Recognition of a GDP-mannose pyrophosphatase by a helical minibinder

The target is a GDP-mannose pyrophosphatase from an Acidobacteriota bacterium, possibly one domain of it: MNDDAKKVFEGKHLLVLERDGWQFAERTKGKSAVVVLAVTGDDRILFVEQFRRPVNARVIDFPAGLVGDEEGHDDPAETAKKELLEETGYACDRVERLTSGPTSPGITSETVAFYAASGLEQRGSGGGVGGEDITVHRIPRNAVHDWLKRKNGEGVMIDVKVWAGLWWLKSV

The starting binder has 63 residues: MSPLQRKIVRVLAEVVEEGRRRGLSPSETIARAATAIDDNAGNALSDAEVTELYREFRAMMAR

Here is the predicted structure of the unmutated complex.
Amino acid sequence: MNDDAKKVFEGKHLLVLERDGWQFAERTKGKSAVVVLAVTGDDRILFVEQFRRPVNARVIDFPAGLVGDEEGHDDPAETAKKELLEETGYACDRVERLTSGPTSPGITSETVAFYAASGLEQRGSGGGVGGEDITVHRIPRNAVHDWLKRKNGEGVMIDVKVWAGLWWLKSV
Amino acid sequence: MSPLQRKIVRVLAEVVEEGRRRGLSPSETIARAATAIDDNAGNALSDAEVTELYREFRAMMAR
């Protein structure tokens, strides 16, 4: 209906737009993201850790990826499966969409969709592609809270989406 | 068990002994064991190898 945002700045990877006097950022490609909630057969939750330049720190998150940042790859569910495999080395039989929402709506138009993966099978060690340096963590559900507190005390940041996803994992 | 798994088993034994010596709750000792396995195994061990480590840890806790 009312997507009347105007470009204020266009870089190689980011746009700055303005809507009704408010400026915000948007990616030139991959405007939405998926996050994958994946639990192994012995009840360990999969997390990833990597260095994130915007916050200048290592960050723990769920496996995640951008939708539509590659030609012909616009399906969020297929993106979720692909990113899970690339980042963690786990394939899955099926993903189910749980919810979606914005990540930081005061400054960006980015949205994220949460998917639950089922039928996990380890196919490799993971670690990402294209120069990504991703550490995979496989943490027993009953140890996650204390583990996150310890990592945070070591200076690793915890993406706030982790807490939202853990709420969903308690319900399943 | 692989050499890496055997190293981690020794670390887990220390975690259990420390937990008993300090009077830590089982839940706190479990969290310390999970940290030890995660830090030492990284991506180097398969799911099966990690599961085996948790089985060994549970046996230590039961003794």

The site spans target strands bearing R44, Y90, Q122 and V136 to P140, and a helix bearing D146, W147 and R150. The binder meets it with its second and third helices and the loop between them. All structures and effects on binding here are a prediction model's presumably reasonable guesses, and none is measured. Each trial alters the working design, the best so far, beginning with the starting binder.

The first trial makes two edits, A to M at position 31 and G to I at position 42, and the modelled complex appears less stable. Binder A31, in the second helix, rests against target D146, while binder G42, in the loop, makes a backbone hydrogen bond to target R138. The variant cannot be placed reliably on the target. Added bulk may be hard to accommodate at either position, but the two effects cannot be separated, and both edits are dropped.

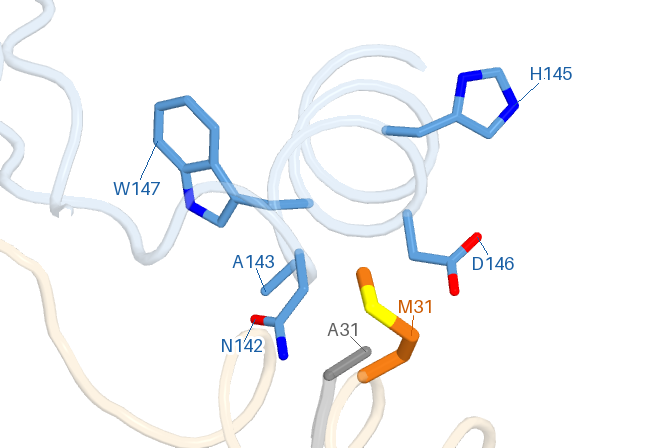
A to M at position 31, overlaid on the earlier pose, with the old side chain gray, the new one orange and target residues including D146 and W147 blue. The close-ups each come from a single predicted structure, whose polar contacts are dashed; the discussion ignores those that don't recur across predictions.

With Y to V at position 54, the binder is predicted to bind more weakly than the working design. The tyrosine, in the third helix, lies against target P140, a common pairing of aromatic and proline rings. Valine probably falls short of that surface, though the model finds no dependable arrangement to confirm this. Tyrosine stays.

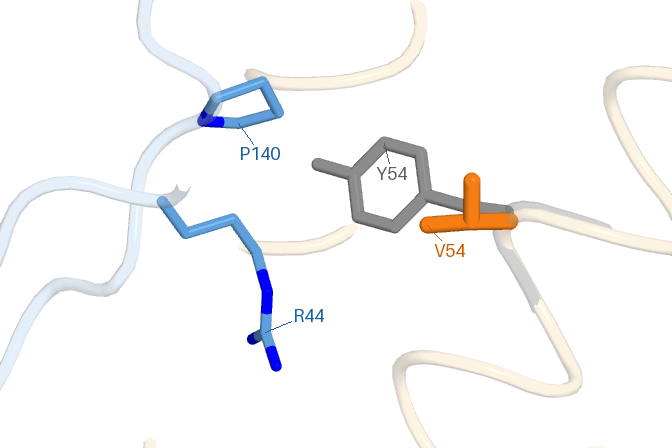
Y to V at position 54, overlaid on the earlier pose beside target R44 and P140.

For D to S at position 47 with V to A at position 50, the predicted effect is weaker binding. Binder D47 forms salt bridges with target R44 and R138 and hydrogen bonds with Y90 and Q122, and binder V50 leans on the same R44. Shortening both plausibly costs charge pairing and nonpolar contact, but the new binding mode is uncertain and neither edit can be blamed alone. Neither is kept.

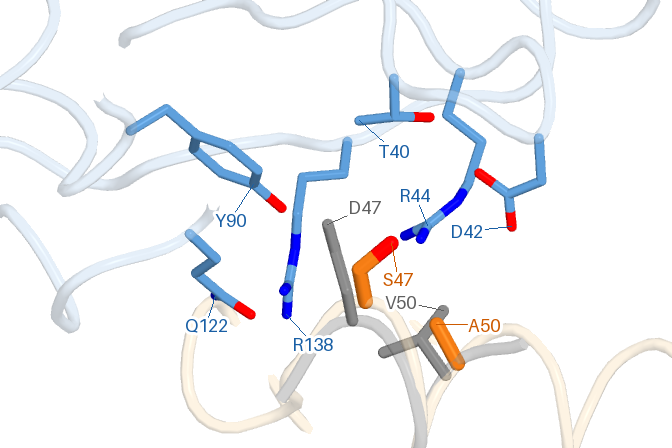
D to S at position 47 and V to A at position 50, overlaid on the earlier pose near target R44, Y90 and R138.

Carrying A to G at position 34, the computed complex appears less stable. The alanine's methyl group touches target P140, whereas the variant has no well-defined placement. Glycine removes that group and tends to loosen helices, and either could explain the loss. Alanine remains.

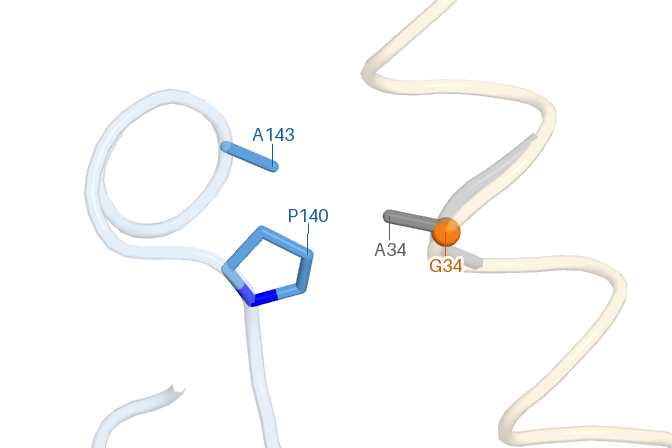
A to G at position 34, overlaid on the earlier pose beside target P140 and A143.

With G to A at position 42, the binder is expected to bind about as strongly as the working design. This position loses its backbone hydrogen bond to target R138, and binder N43 loses one to the backbone of target V136. These bonds seem dispensable here, but with no gain the edit is set aside.

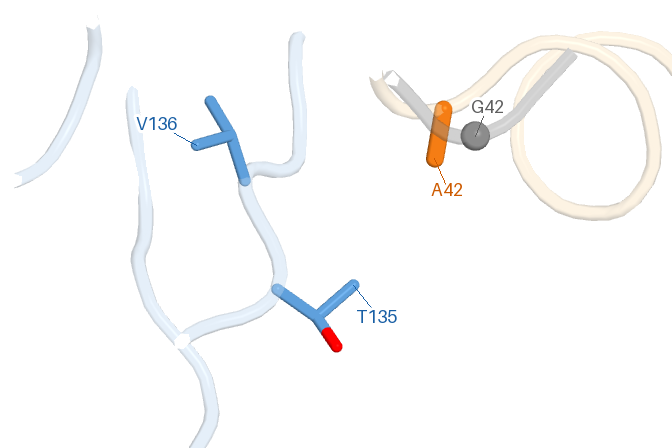
G to A at position 42, with target T135 and V136.

The edits L to I at position 45 and D to P at position 47 are predicted to weaken binding. The backbone of binder L45 hydrogen bonds to target R138, which also pairs with the carboxylate of binder D47. Proline removes that charge and restricts the backbone, while isoleucine brings a branch close to the loop's main chain. Without a trustworthy model of the complex, either remains a possible cause, and both are discarded.

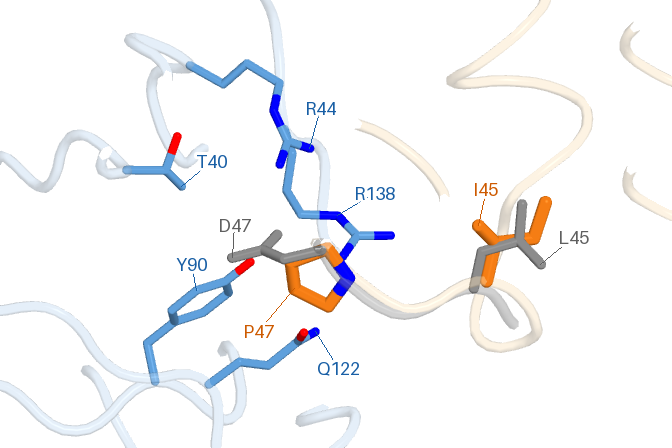
L to I at position 45 and D to P at position 47, overlaid on the earlier pose near target R44, Y90 and R138.

Carrying V to L at position 50, the modelled complex appears far more stable. Valine touches only target R44; leucine reaches both R44 and R138, and binder T51 gains a hydrogen bond to that R44. Arginine has a hydrocarbon stem beneath its charged tip, and leucine's extra reach probably lets it cover such surface on both residues. The edit enters the working design.

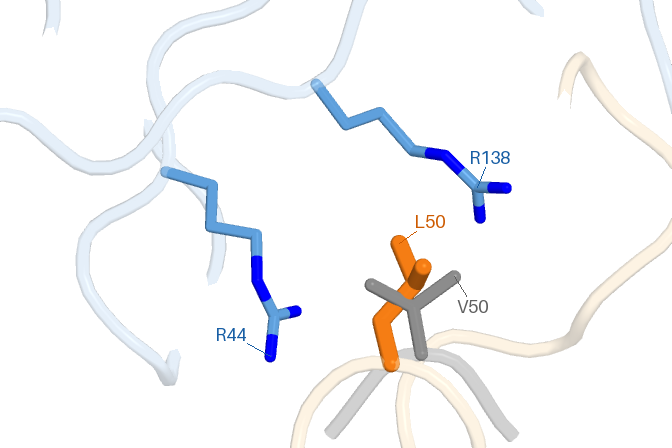
V to L at position 50, with target R44 and R138.

With R to E at position 22 and T to D at position 35, the binder is predicted to bind more strongly. Position 22, in the first helix, has no lasting contact with the target before or after. At position 35, a hydrogen bond to target R150 gives way to salt bridges with R150 and K151, although target E154 is close and shares the new negative charge. Binder S27 gains a hydrogen bond to the backbone of target N142, and binder E28 settles against target D146 despite their like charges. Meanwhile, binder D38 loses contact with target I139, and binder G42 its bond to target R138. The salt bridges are a plausible source of the gain, but neither edit is tested alone, and both make the binder more negative. Both are carried forward.

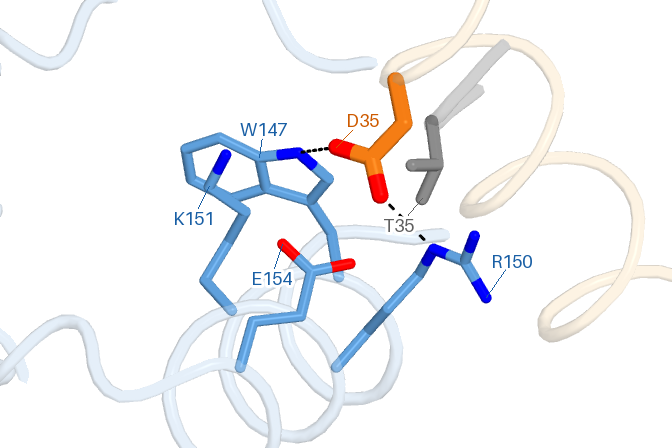
T to D at position 35, with target W147, R150, K151 and E154.

For N to M at position 43, the expected effect is stronger binding. In the working design, this loop asparagine hydrogen bonds to the backbone of target S125 and V136 and touches V136. Methionine gives up those bonds and lies against S125, V136 and R138. Binder G42 recovers its bond to target R138, and binder D47 gains a backbone hydrogen bond to target R44, while binder S27 loses its bond to target N142. A flexible nonpolar chain may gain more by burying surface here than an amide gains from bonds that compete with water. Methionine joins the working design.

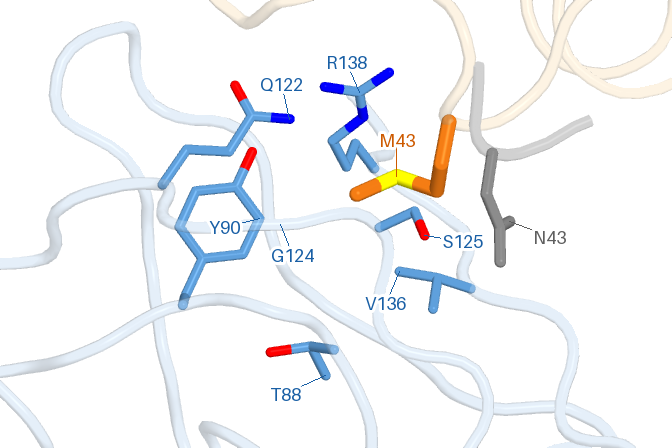
N to M at position 43, with target residues including S125, V136 and R138.

Carrying D to Q at position 38, the computed complex appears about as stable as before. The aspartate touches target H137 and hydrogen bonds to it. Glutamine touches both H137 and T135 without that bond, and binder G42 loses its bond to target R138. The wider contact may offset these losses. The working design is unchanged.

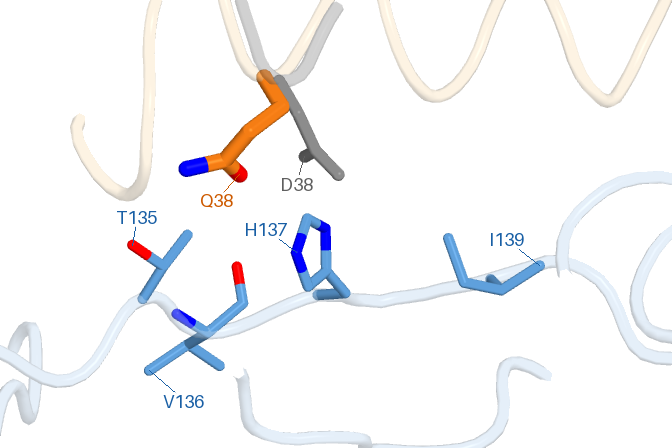
D to Q at position 38, with target T135, V136, H137 and I139.

With D to S at position 38, the binder is expected to bind more weakly. Serine keeps a hydrogen bond to target H137 but no longer nestles against it. Since uncharged glutamine is tolerated, surface contact with the histidine seems to matter more than charge or the hydrogen bond alone. Aspartate stays.

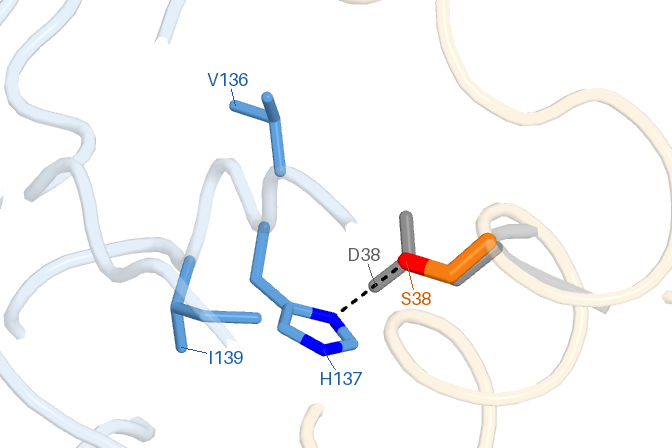
D to S at position 38, with target V136, H137 and I139.

The edit D to E at position 47 is predicted to make binding neither stronger nor weaker. Glutamate preserves the salt bridge to target R138 and the hydrogen bond to Y90, adding a salt bridge to R44 and a hydrogen bond to T40. It also brings its charge near target D42 and loses the packing against Q122, which may cancel the benefit. It is not adopted.

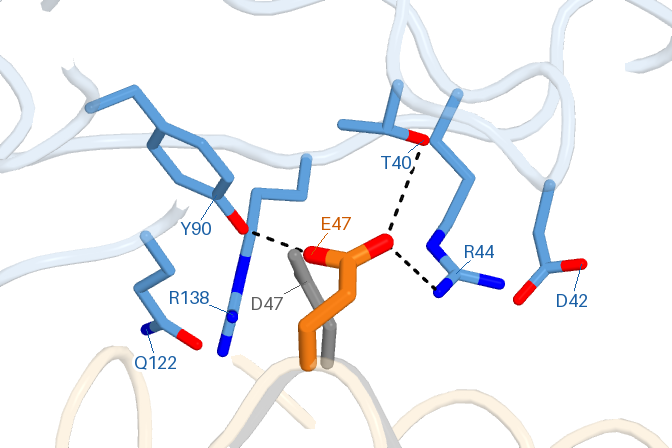
D to E at position 47, with target T40, D42, R44, Y90, Q122 and R138.

Carrying D to E at both positions 38 and 47, the modelled complex appears as stable as that of the working design. Binder E38 keeps both interactions with target H137 and adds a hydrogen bond to the backbone of R138, while binder G42 loses its own bond to that arginine. Binder E47 again pairs with target R44 and R138 and approaches D42. Gains and losses seem to balance, and both aspartates remain.

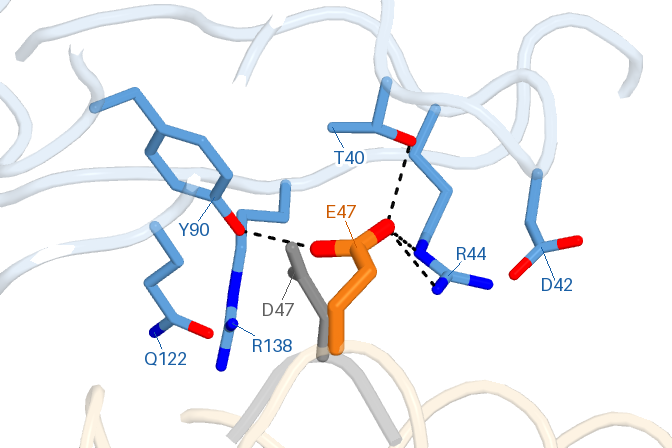
D to E at position 47 in the double variant, with target residues including D42, R44 and R138.

With E to K at position 28 and Y to L at position 54, the binder is predicted to bind far more weakly. Binder E28 touches target D146 and makes a backbone hydrogen bond to it, and binder Y54 now rests on target R44 and P140. Lysine might seem a better neighbour for an aspartate, yet no convincing bound arrangement emerges. Loss of the tyrosine would fit the earlier valine result, although lysine may contribute. Both edits are dropped.

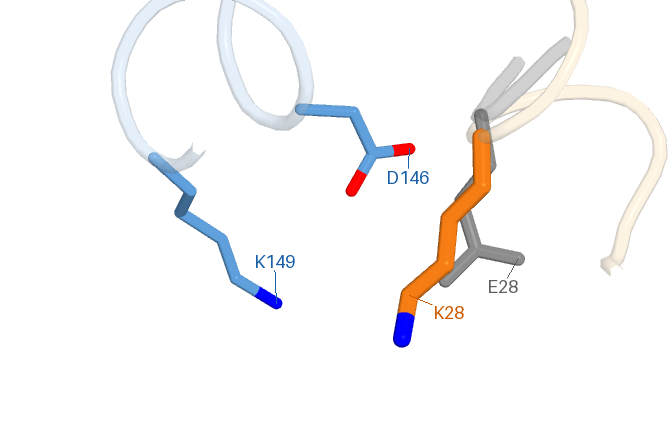
E to K at position 28, overlaid on the earlier pose beside target D146 and K149.

For Y to W at position 54, the predicted effect is much weaker binding. Where tyrosine meets target R44 and P140, tryptophan holds no consistent contact, and binder D47 loses its backbone bond to target R44. An aromatic ring alone is apparently insufficient, and the larger indole may not fit the space. Tyrosine is retained.

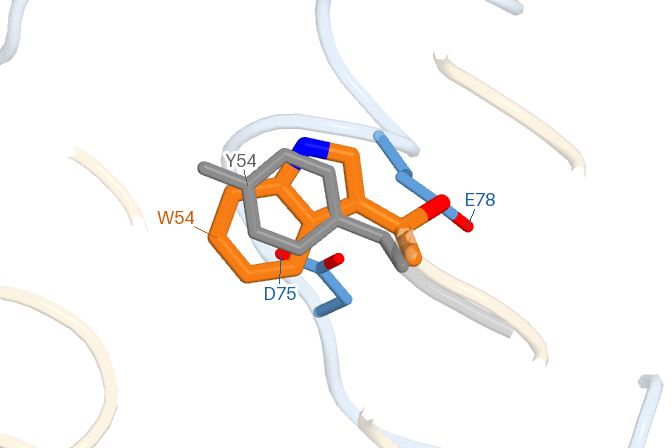
Y to W at position 54, with the old binder overlaid on the new pose and target D75 and E78 drawn.

Carrying S to K at position 46, the computed complex appears about equally stable. Either loop residue only grazes target Q122 and R138, which probably explains why the added length and charge matter little. The edit is not kept.

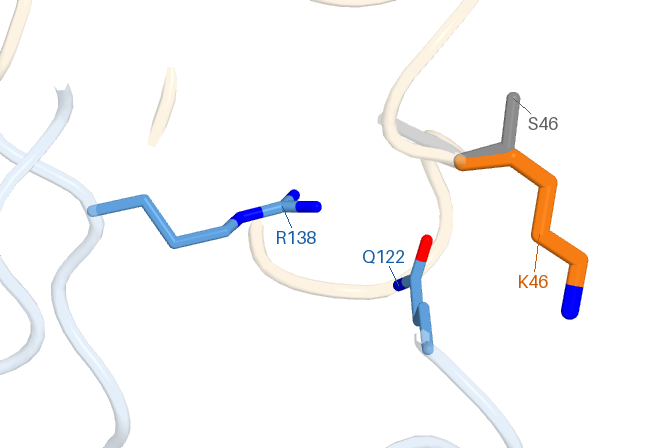
S to K at position 46, with target Q122 and R138.

The best design combines R to E at position 22, T to D at position 35, N to M at position 43 and V to L at position 50. Its interface is modelled with confidence, and it is predicted to bind far more strongly than the starting binder.

Its sequence is: MSPLQRKIVRVLAEVVEEGRREGLSPSETIARAADAIDDNAGMALSDAELTELYREFRAMMAR

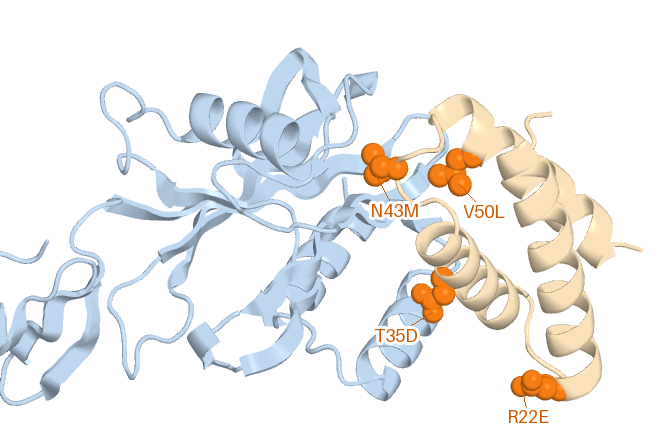
The whole final complex, with the target pale blue, the binder pale orange and side chains that differ from the start as orange spheres.

For this target, the predictions favor a binder that fits closely around target R44 and R138, with leucine at binder position 50, methionine at 43 and either acidic residue at 47. They favor tyrosine at 54 against target P140, and a side chain at 38 large enough to lie against target H137, such as aspartate, glutamate or glutamine. Aspartate at 35, facing target R150, is favored in company with glutamate at 22. The binder residues they disfavor are valine or tryptophan at 54, glycine at 34 and serine at 38. On the evidence of paired edits only, they also argue against bulky residues at 31 and 42, lysine at 28 with leucine at 54, and combinations that remove the acid at 47.